Substitutions in a minibinder against precorrin-2 dehydrogenase

Target, precorrin-2 dehydrogenase from Johnsonella ignava (possibly one domain of it): MKKYFPLFIDISEKNVLVVGGGNIAFRRINILTDFNPFIKVIARKVDKRIVDLKITYKKMEIFERELCEDDFKDVDIILAATDDKKINQNIADEAKKRNIIVNDCSYKDNCDFYFPGIINKDSLVIGVCASGTNHKLVAETVELIKGKIENIFKDKGKNNV

Starting minibinder, 63 residues: VSSAFLSLSDLFIAIFNQKSGKGGDDENEFSDDEVRRIVKEITEAVMELLKERAEESDDDEDQ

The site combined a target strand, Leu124 to Cys129, with a helical surface from Lys136 to Lys156. The binder's second strand paired with the target strand, its following loop met Ser123, and its helix lay against the helical surface. Below, Pro6, Leu7, Phe8 and all residues numbered above 100 belong to the target; the rest are the binder's unless stated.

All structures and outcomes here were computed, not measured. Each trial was built on the incumbent, the best design so far, and compared with it.

1. Q18R and R37K together matched the incumbent in silico. In the loop, Arg18 kept the backbone pairing of Gln18 with Ser123, added hydrogen bonds to Asn120 and the Asp122 backbone, and leaned on Val125. In the helix, Lys37 lost the hold Arg37 had on Ile152. Gains and losses may have cancelled, and neither substitution was kept.

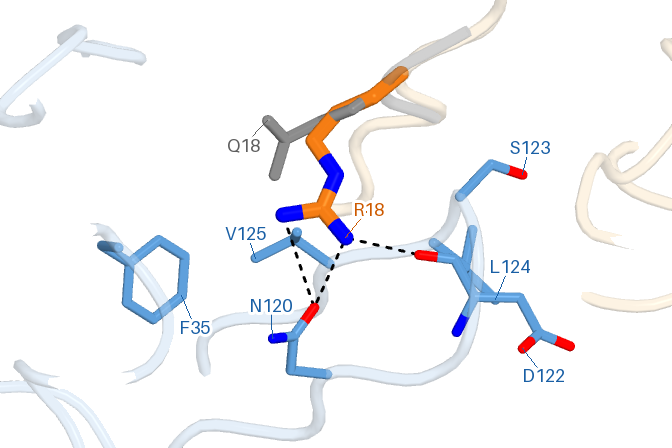
Q18R near the target's Asn120, Asp122, Ser123 and Val125, with the old side chain gray, the new one orange and target residues blue. Throughout, dashed lines are the polar contacts of just the one model drawn; some don't hold up in repeat predictions, and the text doesn't count them.

2. F5Q with D10E made no appreciable difference in silico. Position 5, in the first strand, had no persistent target contact as either residue. Loop residue Glu10 bonded to Ser131 through its backbone just as Asp10 had, an interaction that need not depend on side-chain length. The incumbent stayed.

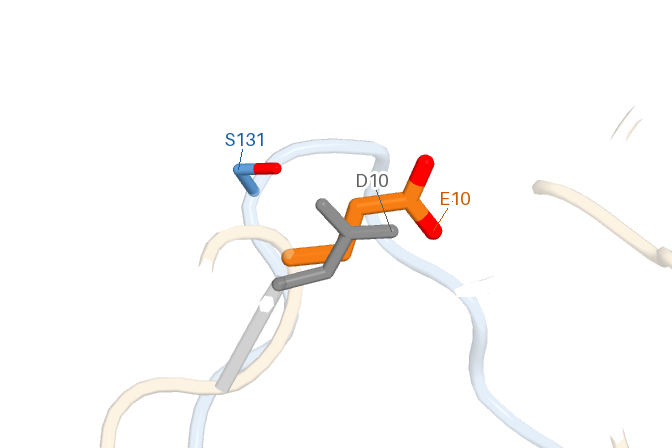
D10E beside the target's Ser131.

3. The combination of F30Y, I42K and L50I underperformed badly in silico, and the variant could not be placed reliably on the target. Phe30 had nestled among Lys121, Asp122, Leu124 and Phe153, while the helix residues Ile42 and Leu50 had touched Ile145 and Leu137. A hydroxyl or a charge on these largely hydrophobic surfaces could be costly, but the trial did not separate the causes.

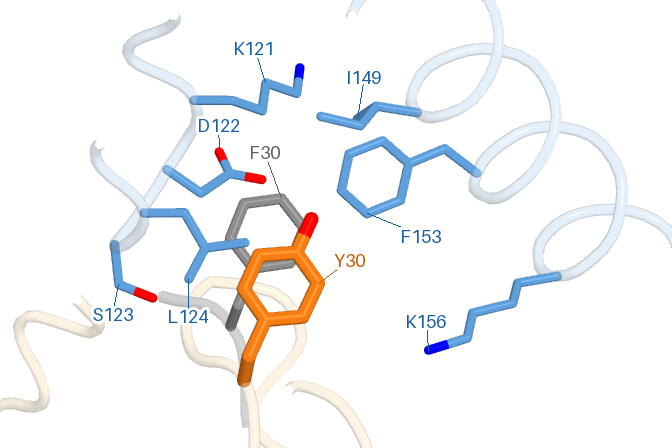
F30Y among the target's Lys121, Asp122, Leu124 and Phe153.

4. F12Y, I13D, F16Y and R37V underperformed by a wide margin in silico, leaving no dependable model of the complex. Phe12 and Phe16 had paired with the backbone of Cys129 and Val125, Phe16 also touching Phe8, and Arg37 had met Ile152. Ile13 had faced Ile145 from the pairing strand, so burying a carboxylate there was a plausible, though unproven, culprit.

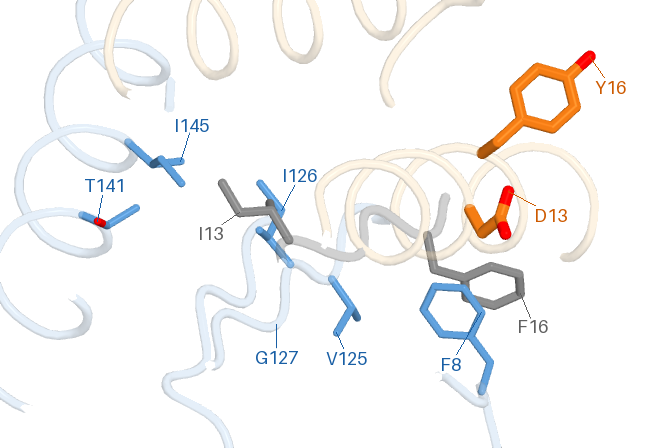
I13D and F16Y, laid onto the earlier design's pose, near the target's Phe8, Val125 and Ile145.

5. With I13T, D26E and F30Y, the design again underperformed severely in silico and had no well-defined binding mode. Asp26 had only grazed Lys156 from the loop, whereas Ile13 and Phe30 had made hydrophobic contacts. Every variant with a polar residue at 13 or tyrosine at 30 had now fared badly, suggesting a need for nonpolar side chains, although neither change was tested alone.

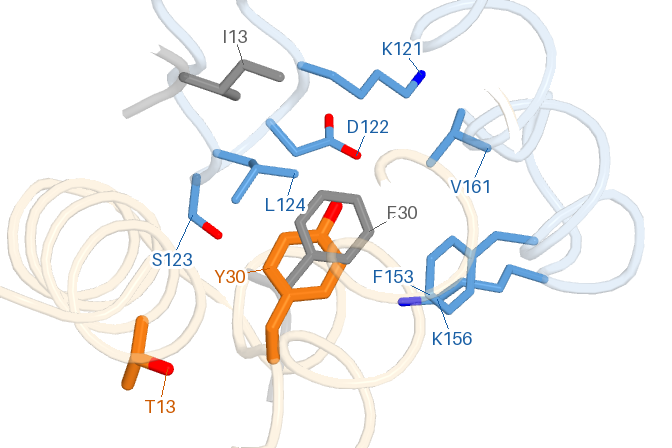
F30Y and I13T, laid onto the earlier design's pose, with the target's Lys121, Leu124 and Phe153.

6. D26E and E34D came out level with the incumbent in silico and were not kept. Glu26 lost the fleeting contact with Lys156. In the helix, the shorter Asp34 no longer rested against Phe153 and Lys156 as Glu34 had, but it retained the salt bridge to that lysine. Either acid seemed able to serve.

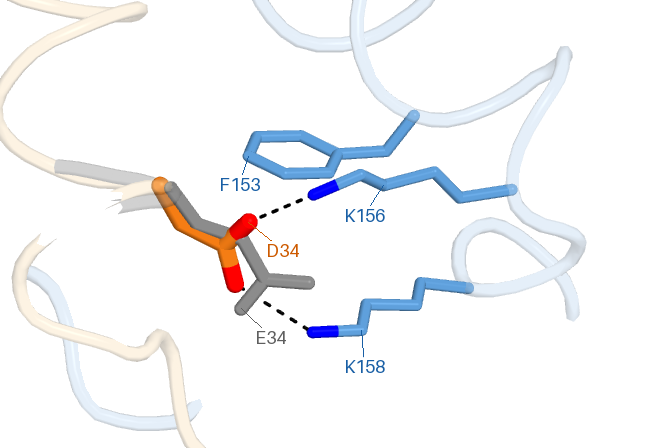
E34D near the target's Phe153, Lys156 and Lys158.

7. F16L with E29D outperformed the incumbent in silico, and both were carried forward. Leu16 preserved the strand residue's contact with Phe8 and its backbone bond to Val125, and Asp29 touched Ser123 as Glu29 had. Elsewhere, Phe5 gained contact with Leu7, while Ile15 lost Leu124 and Asn28 lost its backbone bond to Ser123. These shifts offered no clear explanation for the gain.

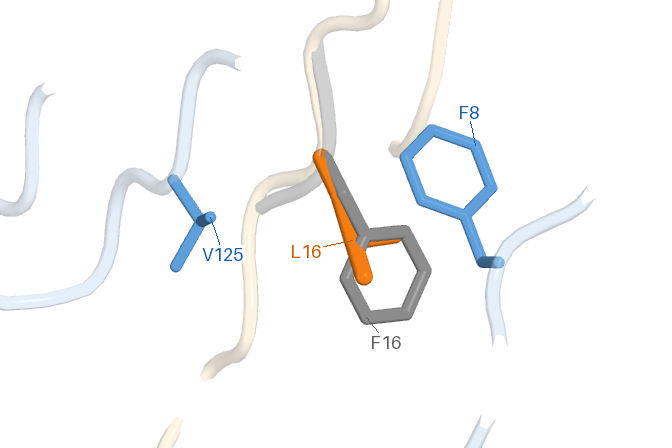
F16L beside the target's Phe8 and Val125.

8. K19E, E34R and R53K together underperformed heavily in silico. Loop position 19 only brushed Ser123 either way, and Lys53 kept the helix's salt bridge to Glu140 while adding contact with Leu137. Arg34 still touched Phe153 but replaced the salt bridge to Lys156 with a like charge, the likeliest source of the damage. Asp29 also slipped from Ser123, and Phe30 from Leu124.

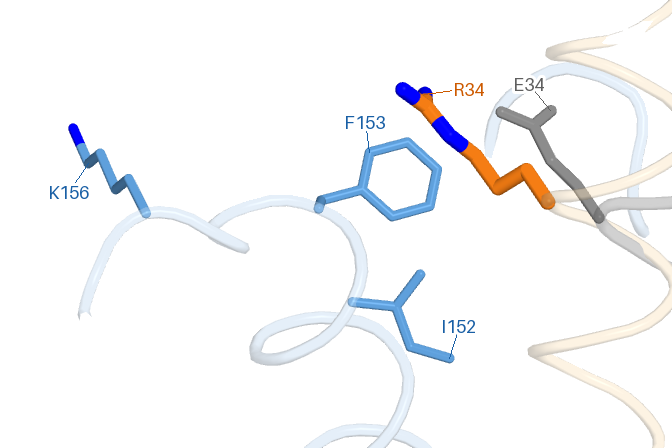
E34R near the target's Ile152, Phe153 and Lys156.

9. The variant carrying I15F, L16F, N17G and L49A greatly underperformed in silico, with no trustworthy placement on the target. Ile15 had rested on Ile126, Asn17 had hydrogen-bonded to Ser123, and Leu49 had covered Leu137 and Leu144. Phe16 had been accommodated in the starting design, so suspicion fell more on crowding at 15, a floppy glycine in the strand, or lost hydrophobic bulk at 49.

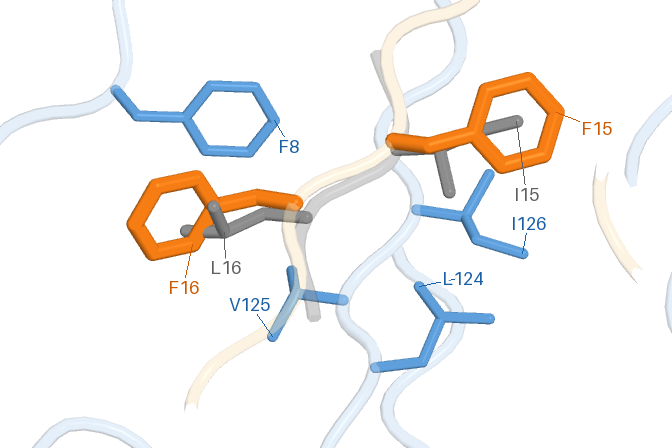
L16F and I15F near the target's Phe8, Leu124, Val125 and Ile126.

10. F5V, A14K and L49Q underperformed in silico. Val5 lost the contacts Phe5 had by then formed with Pro6, Leu7 and Phe8. Lys14 kept the strand's bond to Gly127 and contact with Phe8, also reaching Pro6. Gln49 stayed on Leu144 but exchanged Leu137 for a hydrogen bond to Thr141. The new polar bond apparently did not repay the lost hydrophobic packing.

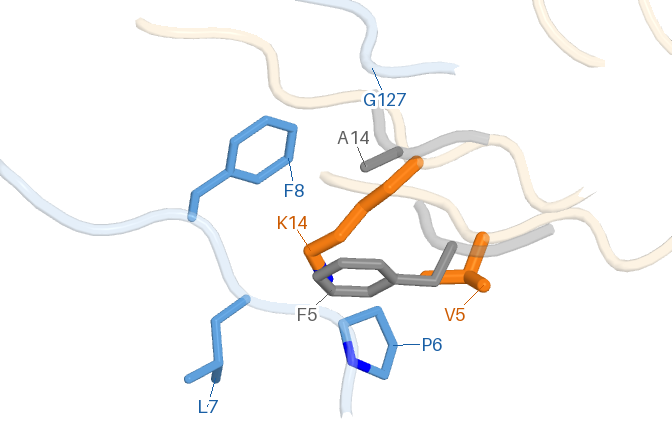
A14K and F5V near the target's Pro6, Leu7, Phe8 and Gly127.

11. E34Q paired with V46A also underperformed in silico. Gln34 lay against Ile152 and Lys156 instead of Phe153 and, being neutral, could not form the salt bridge. Ala46 gave up the marginal contacts of Val46 with Thr141 and Leu144. The result fitted a preference for an acid at 34, though the smaller helix residue at 46 may have contributed.

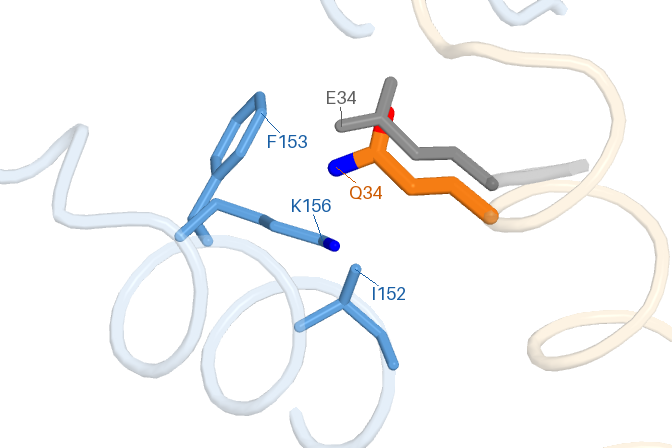
E34Q near the target's Ile152, Phe153 and Lys156.

12. N28Y, E34D and I38L outperformed the incumbent in silico and were all adopted. Asn28 had touched only Asp122; Tyr28 also reached Phe153 and Lys156, and its backbone bonded to Ser123. Asp34 kept the salt bridge and met Ile152 in place of Phe153. Leu38 remained on Ile152 but moved from Leu124 and Phe153 to Lys148 and Ile149. Since E34D had brought no evident gain in trial 6, the aromatic loop anchor and the repacked helix were the likelier contributors.

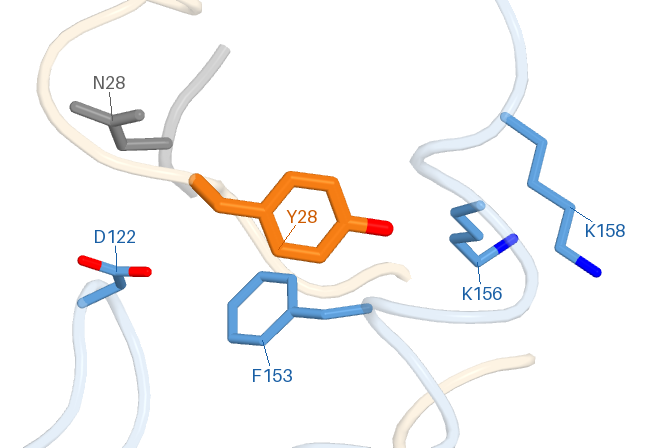
N28Y among the target's Asp122, Phe153, Lys156 and Lys158.

13. K19N, E41Q, A45M and R53I underperformed drastically in silico. Asn19 still only skimmed Ser123, and Gln41 remained on Lys148, though without a complementary charge. Met45 extended from Leu144 to Lys148, while Ile53 lost the Glu140 salt bridge and most of its contact with Leu137. In the loop, Tyr28 lost its bonds to Ser123 and Glu27 left Asp122. Lost charges and extra bulk at 45 were both possible causes.

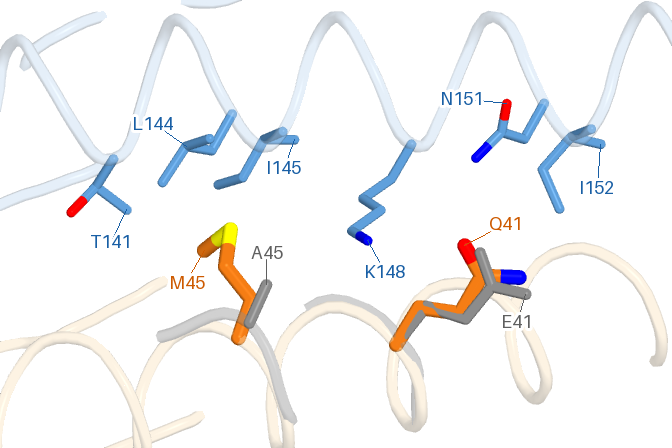
A45M and E41Q near the target's Leu144, Ile145, Lys148 and Ile152.

14. F5M and F12T performed on a par with the incumbent in silico and were set aside. Met5 kept Pro6 but lost Phe8. Thr12 preserved the backbone pairing with Cys129 and touched Pro6, whereas Phe12 had leaned on Cys129. The aromatic ring at 12 therefore looked dispensable.

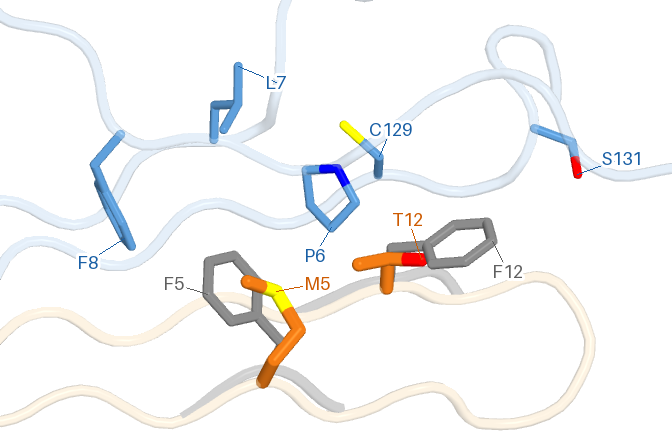
F12T and F5M near the target's Pro6, Phe8 and Cys129.

15. Q18E with A45N underperformed sharply in silico. Glu18 retained the backbone bond to Ser123, and Asn45 added Lys148 to the Leu144 contact of Ala45. As in trial 13, enlarging residue 45 coincided with Glu27 leaving Asp122 and Tyr28 losing its backbone pairing with Ser123. A larger side chain may have shifted the helix, although an acid at 18, near Asp122, could also have disturbed the loop.

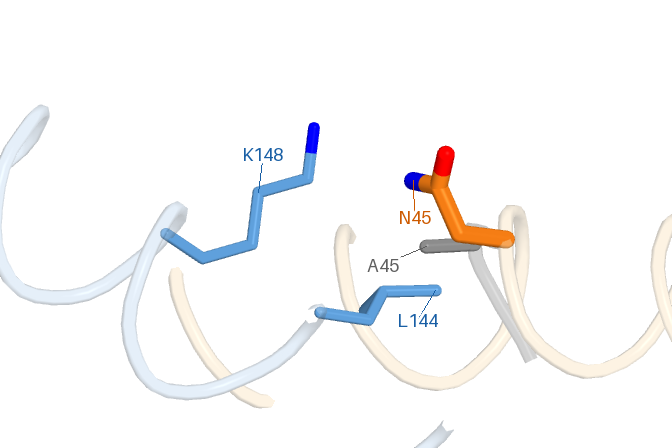
A45N beside the target's Leu144 and Lys148.

16. Combining D29L, F30H, D34E and R37F gave a design that underperformed in silico. Leu29 made firmer contact with Ser123. His30 kept Leu124 and Phe153 and gained a hydrogen bond to Asp122, but lost Ile149. Glu34 still paired with Lys156, whereas Phe37 stayed on Ile152 but forfeited the salt bridge Arg37 had formed with Asp155. Tyr28 also left Phe153. A new Glu41 salt bridge to Lys148 apparently did not offset these losses.

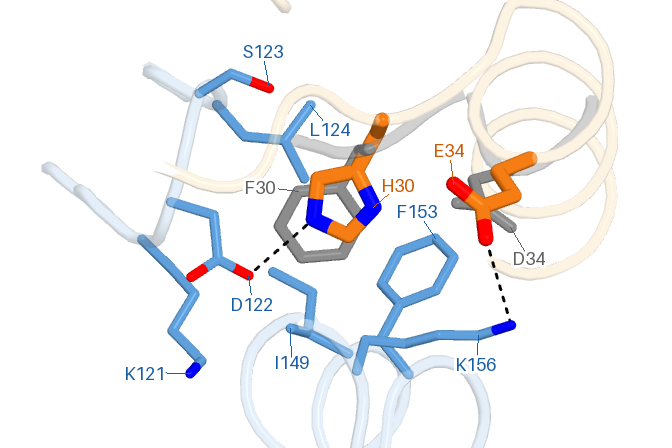
F30H and D34E near the target's Asp122, Leu124, Phe153 and Lys156.

17. F5H, D10P, F12T and A14S outperformed the incumbent in silico and were retained. His5 kept the Pro6 and Phe8 contacts. Asp10 had by then only grazed Cys129, Ala130 and Ser131, whereas Pro10 settled against Leu137. Thr12 behaved as in trial 14, and Ser14 preserved the contacts of Ala14 with Phe8 and Gly127. Proline may have helped by adding nonpolar contact and stiffening the loop, but its effect was not isolated. The gain came despite Arg53 leaving Leu137 and approaching the like-charged Lys136.

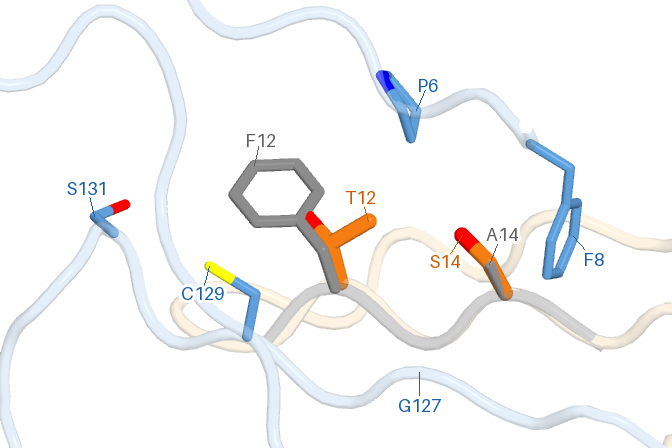
A14S and F12T near the target's Pro6, Phe8, Gly127 and Cys129.

The best design overall came from trial 17. It carried F5H, D10P, F12T, A14S, F16L, N28Y, E29D, E34D and I38L, had a confidently predicted interface, and far outperformed the starting design in silico.

Final sequence: VSSAHLSLSPLTISILNQKSGKGGDDEYDFSDDDVRRLVKEITEAVMELLKERAEESDDDEDQ

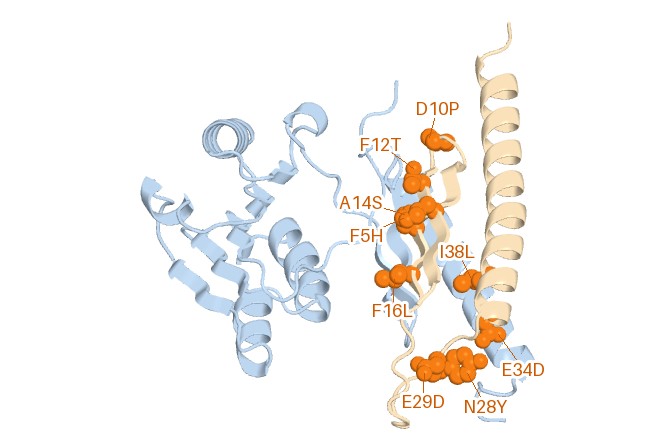
The whole final complex, with the target pale blue, the binder pale orange and side chains that differ from the start as orange spheres.

For this target, the predictions favored a binder strand whose backbone paired with Cys129, Gly127 and Val125 through positions 12, 14 and 16. Those positions accepted threonine, serine and leucine, while the intervening Leu11, Ile13 and Ile15 supplied aliphatic contacts with Leu137, Ile145 and Ile126. A ring at 5 against Pro6 and Phe8, and proline at 10 against Leu137, completed that end. In the loop, the favored arrangement had Tyr28 and Phe30 against Phe153, with backbone bonds to Ser123.

Along the helix, the predictions favored hydrophobic residues at 38, 42, 49 and 50, a small alanine at 45 facing Leu144, an acid at 34 for Lys156, and basic residues at 37 and 53 for Asp155 and Glu140. They argued against polar replacements at 13, 30, 42 and 49, larger residues at 45, and removing or reversing the paired charges. Because every trial combined substitutions, these preferences remained inferences about individual positions.